# Mutating a nanobody against a bacterial PadR family transcriptional regulator

The target, a PadR family transcriptional regulator: MSIPNCLLAILAERPTHGYGLKSAFEQSTANTWPLNVGQVYTTLARLRRDGLVTDAPGADAGPDDPSTGDPRQVWSITERGRDALEHWFADPVAEEPPSRDELTLKVLLAVAGRSMDVTPILQTQRLATVRRLQDYTRHKQAADPARDLAWLLLLDSLILKAEAELKWIDLCDARLREHEGRSD

The starting nanobody, numbered sequentially along its chain: QVQLQESGGGLVQAGGSLRLSCAASGRTSSINAMGWFRQAPGTEREFVAAIAWILENTYYADSVKGRFTISIDKAKNTVYLQMNSLKPEDTAVYYCAAARPYSPGGNYDYWGQGTQVTVSS

Here is the predicted structure of the unmutated complex.
């Protein structure tokens, strides 16, 4: 999850203090990623070091020196920050290893090494994935399409990923049955 | 409406352990975050730990990280706070809280009545 780019996006709308950034981040992500204030300030310190944000006053300098930990310190995005944010939005997401690398590894090792029976591995995962799919579906049905666009987009993504995993598990079962029938 | 009921508070010696439970009922599919807050007399309520319902990501205050573990049992609509290595500073009323995906001002929408945790020396 790219917390730095999320904070840049919020600051691109307006200069904001750390408490406001926490609130805006949580609202933008439908409370899916609760965030403590320490994570906000740690991230802001990194962004400032990289020249992407500044804590300099937007008006005349006052007698008080701002500090990274001051909850009232206002932060602003820099021109380099806007450039970084623009590139981040424009670039496609790099291909990641499959989200089920652990499951794939379990199945491959069980088949290759014969150290574990693969069938119980697949059944355990199927039950867990069906329960997640049911949970996502219930939350989708409870959502308000007029107000909950980002939440619904997240749930749709999770539902599709769960369905794809179930299809892969079914394909694994089919290949295992076919292989067993040939070995006879 | 969501109703939250805490249990598991009590008196424990320093270094001991306690597990709090928070059972959610009502329209629980309308929430996506659950957490624990605490308040000692004369202090402001402070964040302790939270878990996102859908992704089950967990978050902790620095003061409890490594000692407390939040978890969820979705079949029972219940969130747990396992508190280990308890210190007298952990003495407080512990509140369970829950938030919708879009809560006004980023605040938690639903709160339990609280359960007292007292850690003696």
């Amino acid at each position: 999850m790219s917390i730095p780019n999320c904070l840049l996006a919020i600051l691109a709308e307006r200069p904001t203090h750390g408490y406001g950034l926490k609130s805006a981040f949580e609202q933008s992500t439908a409370n899916t990623w609760p965030l403590n204030v320490g994570q906000v300030y740690t991230t802001l310190a990194r962004l400032r070091r990289d020249g992407l944000v500044t804590d300099a006053p937007g008006a005349d300098a006052g007698p008080d020196d701002p500090s990274t930990g001051d909850p009232r310190q206002v932060w602003s995005i820099t021109e380099r920050g806007r450039d970084a944010l623009e590139h981040w939005f424009a670039d496609p997401v790099a291909e990641e290893p499959p989200s089920r690398d652990e499951l794939t590894l379990k199945v491959l090792l069980a088949v290759a090494g014969r150290s574990m029976d693969v069938t119980p591995i697949l059944q355990t995962q199927r039950l867990a994935t069906v329960r997640r799919l049911q949970d996502y579906t219930r939350h989708k049905q409870a959502a308000d399409p007029a107000r909950d666009l980002a939440w619904l987009l997240l749930l749709d993504s999770l539902i599709l990923k769960a369905e794809a995993e179930l299809k892969w598990i079914d394909l694994c079962d089919a290949r295992l049955r076919e292989h067993e029938g040939r070995s006879d | 409406q969501v109703q939250l009921q805490e249990s598991g508070g009590g008196l424990v010696q320093a270094g001991g352990s306690l597990r709090l439970s928070c059972a959610a009922s009502g329209r629980t599919s309308s929430i996506n975050a659950m957490g624990w807050f605490r308040q000692a007399p004369g202090t402001e309520r402070e964040f302790v730990a939270a878990i996102a319902w859908i992704l089950e990501n967990t978050y902790y205050a620095d003061s409890v990280k490594g000692r407390f573990t939040i978890s969820i049992d979705k079949a029972k609509n219940t969130v747990y706070l396992q508190m280990n290595s308890l210190k007298p500073e952990d003495t407080a009323v512990y509140y369970c809280a829950a938030a919708r995906p879009y809560s006004p001002g980023g605040n938690y929408d639903y709160w339990g009545q609280g359960t007292q945790v007292t850690v003696s020396s």

All structures and effects described here come from computational prediction, and none has been measured.

## 1. Asn32 to Gly

Changing the binder's Asn32, in CDR1, to Gly is predicted to weaken binding. The asparagine hydrogen bonds to the target's Thr32 and to the backbone of its Ala30, both in a loop, and rests against its Trp151. Glycine has no side chain for these jobs and keeps no consistent contact. The binder's Ser29 gains a backbone hydrogen bond to the target's His139, but packing is lost at binder positions 59, 74 and 101. A short polar side chain probably helps anchor CDR1 to the target's loop. The starting design remains the current lead.

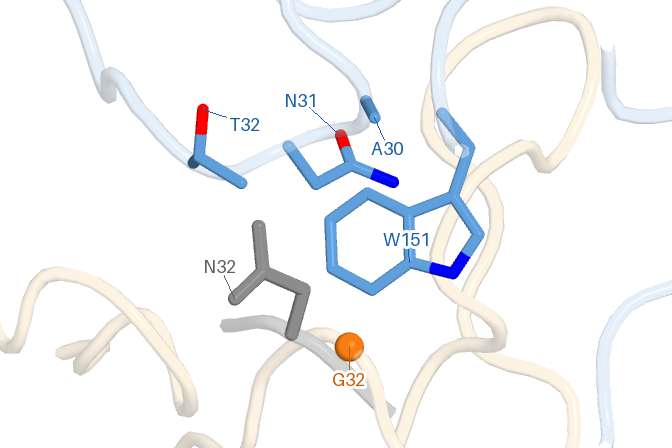
Asn32 to Gly, with the old side chain in gray, the new residue in orange, and the target's Ala30, Asn31, Thr32 and Trp151 in blue. Each close-up shows one of several predicted models, with close polar atoms joined by dashes; the text follows the consensus of the predictions, so the two can differ.

## 2. Thr28 to Glu and Tyr59 to Ile

With Thr28 to Glu in CDR1 and Tyr59 to Ile in CDR2, predicted affinity rises sharply. The binder's residue 28 only grazes the target's His139, before and after. The clearer change is at position 59, where tyrosine lies against the target's Trp33 and Pro34, and isoleucine against its Pro34 and Leu35. A compact, branched hydrocarbon may fit this nonpolar stretch of loop better than a long aromatic side chain, although neither mutation is tested alone to settle the credit. Both are carried forward, and this mutant becomes the current lead.

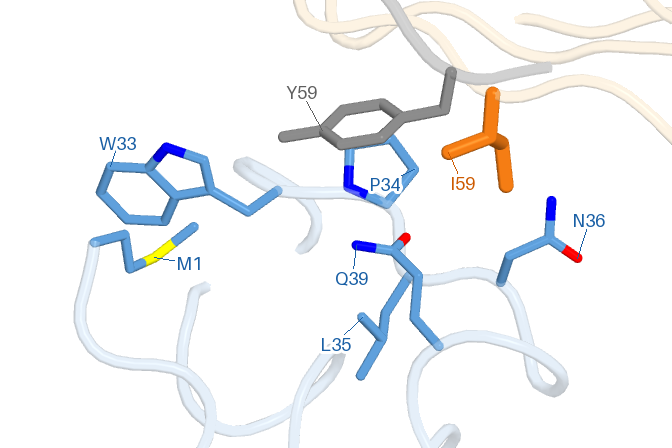
Tyr59 to Ile, with the target's Trp33, Pro34, Leu35 and Asn36 among the residues drawn.

## 3. Ile31 to Arg

Predicted binding is much weaker when the binder's Ile31, in CDR1, becomes Arg. The backbone hydrogen bond from this position to the target's His139 disappears, and the arginine hardly reaches the target. In CDR2, Trp53 loses both its hydrogen bond to the target's Asp135 and its packing with His139.

The binder's Ser29 now meets that histidine, and its Glu28 forms a salt bridge with the target's Arg138, though it also approaches the similarly charged Asp135. The long, charged arginine seems to disturb how the neighboring loops sit, at a cost the new salt bridge does not repay. Ile31 stays.

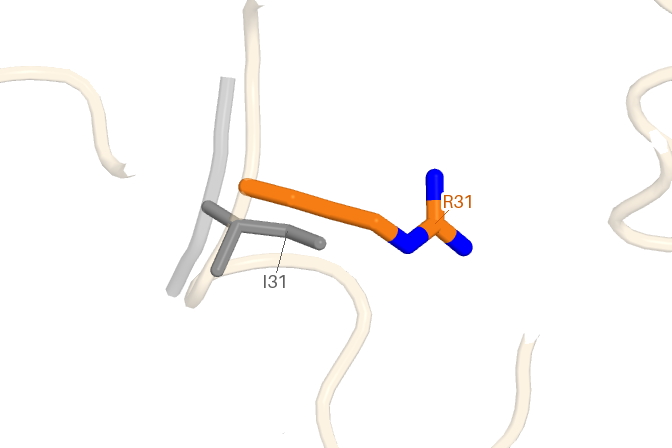
Ile31 to Arg, with no target residue near enough to be drawn.

## 4. Tyr102 to Lys and Gly106 to Thr

Two CDR3 mutations, Tyr102 to Lys and Gly106 to Thr, are together predicted to be severely damaging. In the current lead, the tyrosine contacts the target's Gln27, Ala30, Asp148 and Trp151 and hydrogen bonds to the backbone of that tryptophan. The glycine only brushes the target's Ser23 and Gln27.

The mutant cannot be placed reliably on the target, so there are no new contacts to interpret. Lysine brings a positive charge, and threonine restricts a backbone that glycine leaves flexible, but either or both could be responsible. Neither is kept.

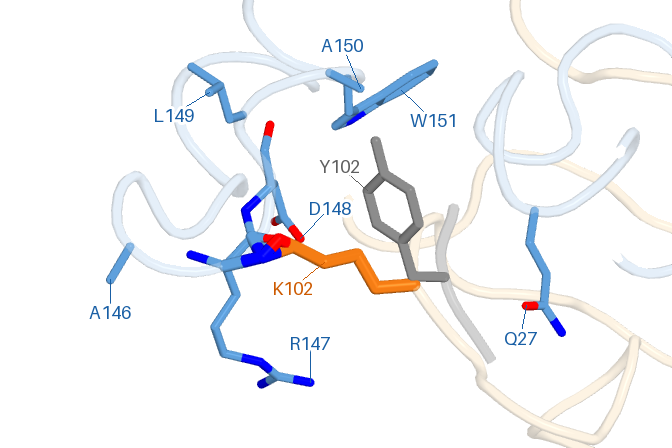
Tyr102 to Lys, shown with the target's Gln27 and its stretch from Ala146 to Trp151.

## 5. Ser30 to His and Leu55 to Phe

Predicted affinity falls with Ser30 to His in CDR1 and Leu55 to Phe in CDR2. The histidine rests against the target's Ala142 and hydrogen bonds to its backbone, where serine was scarcely in reach. At position 55, leucine fits against the target's Thr32, Trp33 and Leu158, whereas phenylalanine loses Trp33.

The binder's Asn32 also gives up hydrogen bonds to the target's Thr32 and Asn31 backbone, though it now lies against Asn31, a contact the binder's Ala33 loses. One reading is that the rigid phenyl ring shifts the target's loop, but the two mutations cannot be separated. The current lead is unchanged.

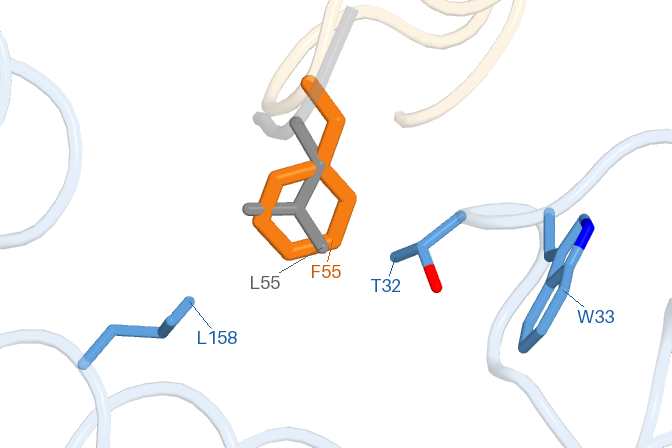
Leu55 to Phe, beside the target's Thr32, Trp33 and Leu158.

## 6. Leu55 to Gln

On its own, Leu55 to Gln is predicted to weaken binding greatly. The binder's leucine bridges the target's loop residues Thr32 and Trp33 and its helical Leu158, while glutamine makes only glancing contact with them. Glutamine is of similar size, but its amide needs hydrogen bond partners and gains none in this largely nonpolar patch. Taken with the phenylalanine mutant, this suggests that the site prefers both the hydrophobicity and the shape of leucine, which is retained.

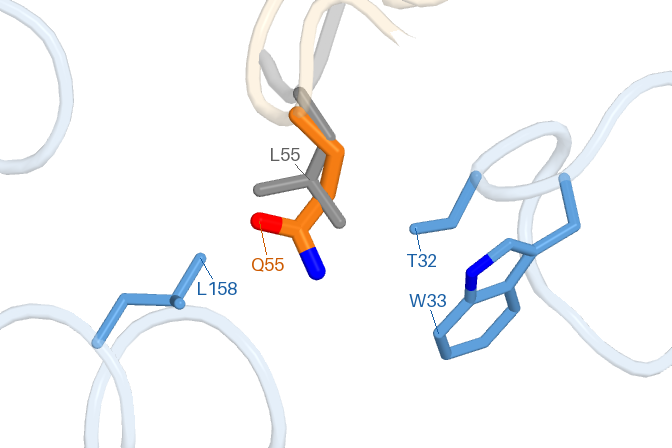
Leu55 to Gln, with the target's Thr32, Trp33 and Leu158 around it.

## 7. Trp53 to His and Pro101 to Thr

The mutant combining Trp53 to His in CDR2 with Pro101 to Thr in CDR3 has much weaker predicted binding. The binder's tryptophan hydrogen bonds to the target's Asp135 and lies against its His139. The proline sits against the target's Ala30 and Trp151, with a backbone hydrogen bond to its Asn31.

No trustworthy binding arrangement emerges for the mutant. Histidine offers less surface than tryptophan, and threonine lacks the ring that stiffens proline's backbone, so each is a plausible cause. Both mutations are dropped.

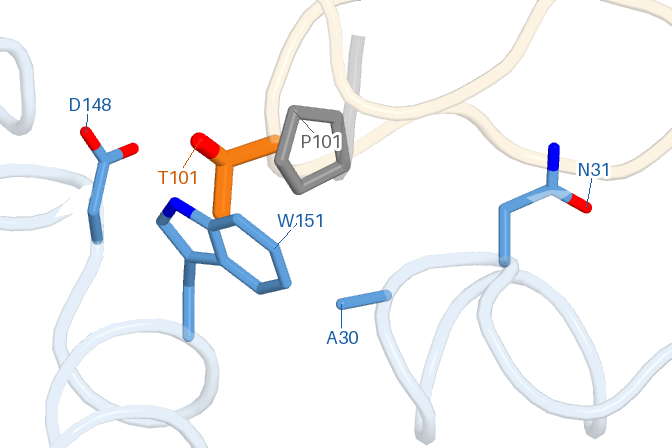
Pro101 to Thr, near the target's Ala30, Asn31, Asp148 and Trp151.

## 8. Ala52 to Val and Pro101 to Trp

Ala52 to Val in CDR2, paired with Pro101 to Trp in CDR3, is predicted to be damaging. Valine touches the same target residues as alanine, Thr32 and Pro34. Tryptophan keeps the proline's contacts with the target's Ala30 and Trp151 and extends to Ala143 and Asp148, but the backbone hydrogen bond to its Asn31 is gone.

The binder's Ile31, Ala33 and Tyr102 also lose contacts, with the target's His139, Asn31 and Gln27 respectively. Added bulk at either position may push neighboring residues away, so a side chain that reaches more of the target need not improve the whole interface. The current lead stands.

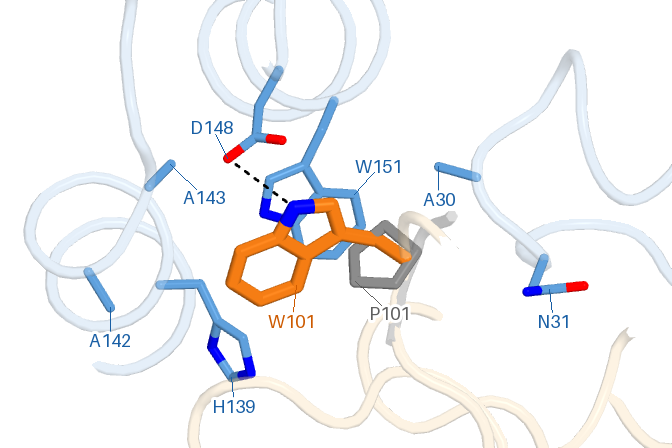
Pro101 to Trp, with target residues including Ala30, Asn31, Ala143, Asp148 and Trp151.

## 9. Ile54 to Leu

Swapping the binder's Ile54, in CDR2, for its isomer Leu lowers predicted affinity. Both side chains nestle among the target's helical residues Tyr136, His139, Trp151, Leu155 and Leu158, so the contacts do not explain the difference. Isoleucine branches closer to the backbone and may simply match this mostly hydrophobic pocket more closely. It stays in the current lead.

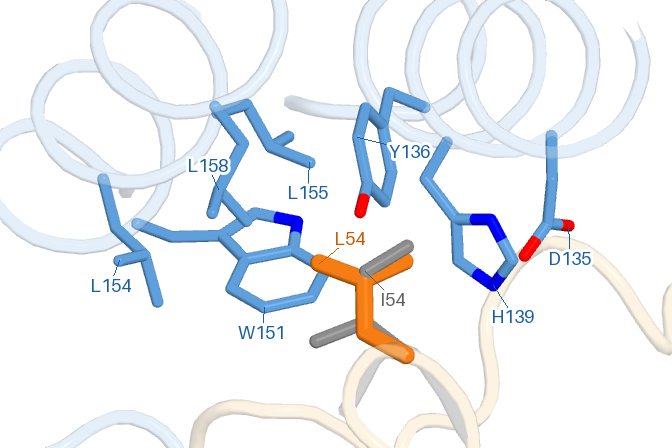
Ile54 to Leu, among target residues including Tyr136, His139, Trp151, Leu155 and Leu158.

## 10. Ala52 to Gly and Gly105 to Val

Predicted affinity drops steeply with Ala52 to Gly in CDR2 and Gly105 to Val in CDR3. Without its methyl group, the binder's residue 52 largely withdraws from the target's Thr32 and Pro34. Valine at 105 presses against the target's Ser23, which glycine only skims.

The binder's Ala50 and Ile59 gain contacts with the target's Pro34 and Gln39 respectively, while its Ala33 loses the target's Asn31. A gap at 52, a constrained backbone at 105, or both could account for the result. Neither mutation is carried forward.

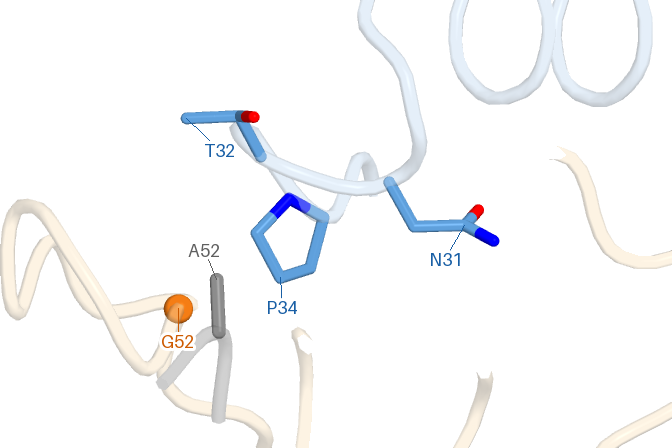
Ala52 to Gly, next to the target's Asn31, Thr32 and Pro34.

## 11. Tyr102 to Asn

Tyr102 to Asn, in CDR3, is predicted to strengthen binding. The tyrosine's packing with the target's Gln27, Ala30, Asp148 and Trp151 is lost, along with its hydrogen bond to the Trp151 backbone. The asparagine makes just a backbone hydrogen bond to that Gln27.

The rest of CDR3, however, engages the target in a new way. The binder's Ser103 moves its backbone hydrogen bond from the target's Gln27 to Asn31, Pro104 settles against Gln27, and Gly105 bonds backbone to backbone with the target's Ser23. In CDR1, Ile31 loses its bond to the target's His139. The smaller, neutral side chain probably lets CDR3 lie closer along the target, which would outweigh the loss of the ring. This mutant becomes the current lead.

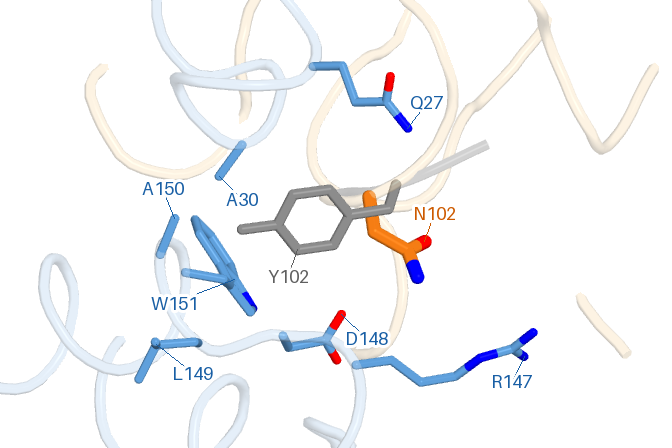
Tyr102 to Asn, with target residues including Gln27, Ala30, Asp148 and Trp151.

## 12. Ile59 to Phe

Predicted binding is weaker when the binder's Ile59, in CDR2, changes to Phe. In the current lead, isoleucine rests on the target's Pro34. Phenylalanine keeps that contact and adds the target's Asn36, but the binder's Ala33 parts from the target's Asn31. Since the earlier mutant that removed tyrosine here also had higher predicted affinity, the target's loop appears to prefer a compact aliphatic partner to an aromatic ring. Ile59 is kept.

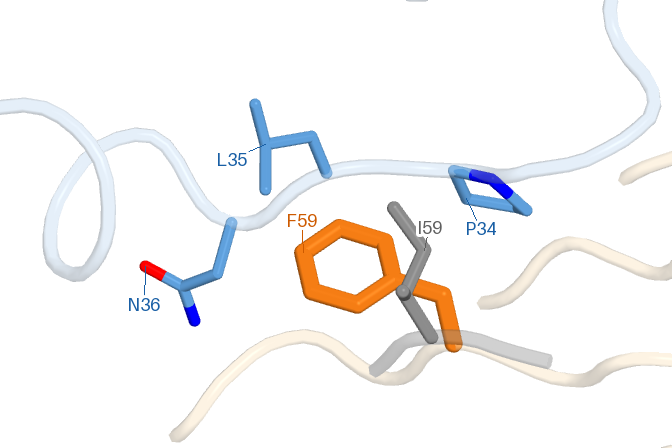
Ile59 to Phe, alongside the target's Pro34, Leu35 and Asn36.

## 13. Gly105 to Glu

The CDR3 mutation Gly105 to Glu is predicted to be highly damaging. Glycine hydrogen bonds through its backbone to the target's Ser23, whereas glutamate makes a backbone hydrogen bond to the target's Gln27 instead. The binder's Pro101 and Ser103 lose their bonds to the target's Asn31, and Asn102 loses its bond to Gln27. Only Ile31 recovers a contact, its bond to the target's His139.

The close approach of CDR3 likely depends on glycine's small size and backbone freedom, which would also fit the mutant containing valine here. The current lead keeps Gly105.

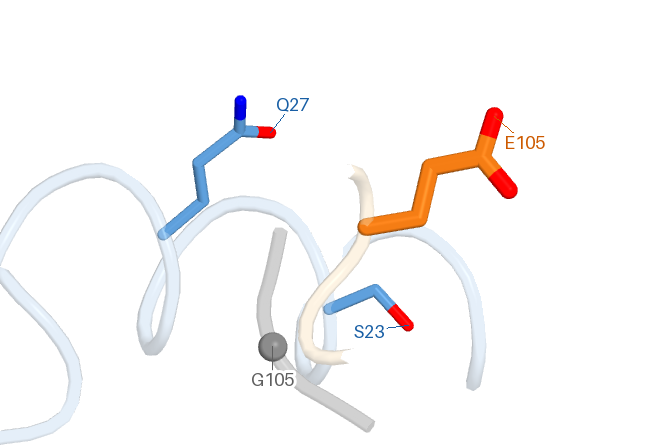
Gly105 to Glu near the target's Ser23 and Gln27, with the old binder laid onto the new pose.

## 14. Ile54 to Tyr and Gly105 to Ser

Combining Ile54 to Tyr in CDR2 with Gly105 to Ser in CDR3 is predicted to weaken binding severely. In the current lead, the isoleucine fills the pocket formed by the target's Tyr136, His139, Trp151 and Leu155, and the glycine bonds to the target's Ser23. The mutant's position on the target is too uncertain for its contacts to be read. Tyrosine may overfill a pocket where even leucine fares worse, and serine may hinder the approach of CDR3, but their shares are unknown. Both are discarded.

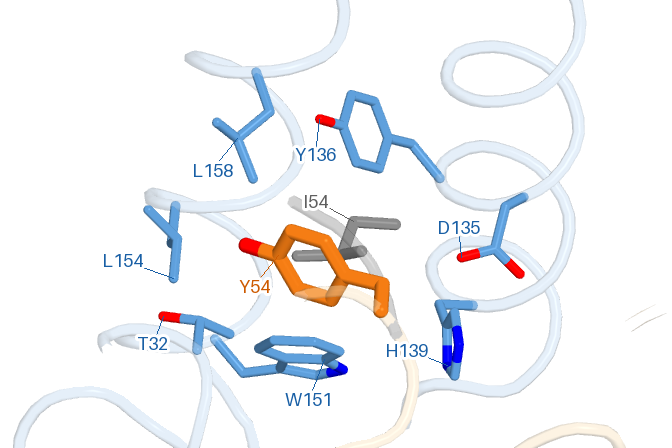
Ile54 to Tyr, with target residues including Tyr136, His139, Trp151 and Leu158.

## 15. Ala52 to Gln

Predicted affinity falls sharply when the binder's Ala52, in CDR2, becomes Gln. Both residues touch the target's Thr32, and the longer side chain adds no hydrogen bond. The binder's Ile31 regains its bond to the target's His139 and Asn57 meets the target's Pro34, but Ala33 and the framework residue Lys74 lose their packing with the target's Asn31 and Asp135 respectively.

These scattered changes suggest that the binder shifts to accommodate glutamine. With the valine and glycine mutants, each of which carries a second mutation, they point to a space suited to about one methyl group. Ala52 stays.

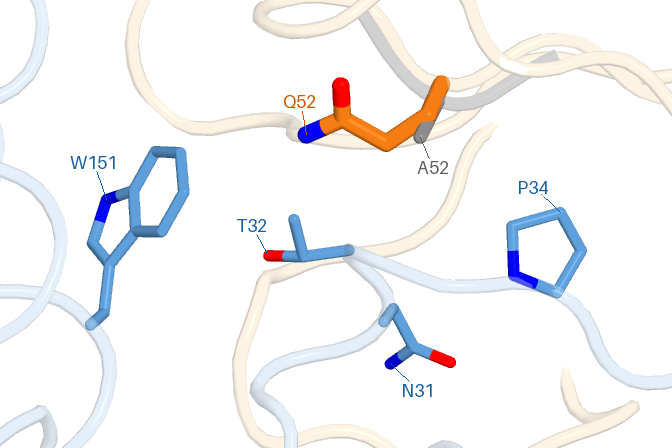
Ala52 to Gln, near the target's Asn31, Thr32, Pro34 and Trp151.

## The final design

The best design is mutant 11, which carries Thr28 to Glu, Tyr59 to Ile and Tyr102 to Asn. Its interface is modelled with confidence, and its predicted binding is much stronger than that of the starting nanobody.

Its sequence is: QVQLQESGGGLVQAGGSLRLSCAASGRESSINAMGWFRQAPGTEREFVAAIAWILENTIYADSVKGRFTISIDKAKNTVYLQMNSLKPEDTAVYYCAAARPNSPGGNYDYWGQGTQVTVSS

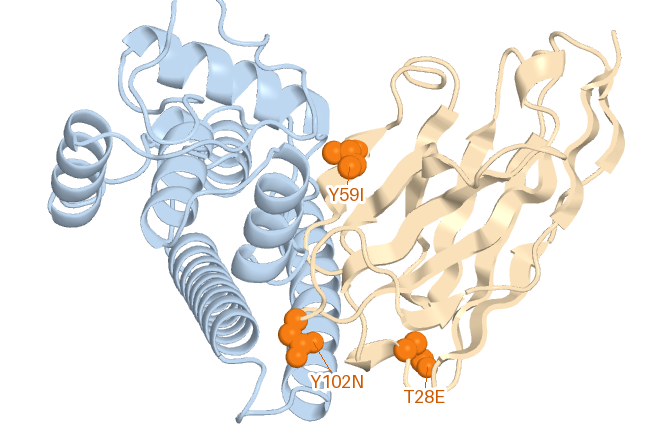
The whole final complex, with the target in pale blue, the binder in pale orange, and the side chains that differ from the start as orange spheres.

## What this target wants from a binder

The predictions favor closely fitted hydrophobic side chains in CDR2. The binder's Ile54 occupies the pocket around the target's Tyr136, His139, Trp151 and Leu155, and Leu55 spans the target's Thr32, Trp33 and Leu158. Along the target's loop, they favor a small Ala at binder position 52 and a compact Ile at 59. The binder's Trp53 and Lys74 make a hydrogen bond and a salt bridge with the target's Asp135, although neither is mutated alone.

In CDR1, the predictions favor Asn32, which hydrogen bonds to the target's loop from Ala30 to Thr32, and Ile over Arg at position 31. Glu28 is retained, but its own contribution is unknown. In CDR3, they favor a loop that can bring its backbone up to the target's Ser23, Gln27 and Asn31, with Pro at 101, a small polar Asn at 102 and Gly at 105.

They disfavor a polar residue at binder position 55, a long side chain at 52, an aromatic ring at 59, and an added side chain at 105. Even a change of branching at 54 lowers predicted affinity. Extra contacts from a larger residue are a poor guide here, because they often come with the loss of contacts made by other binder residues.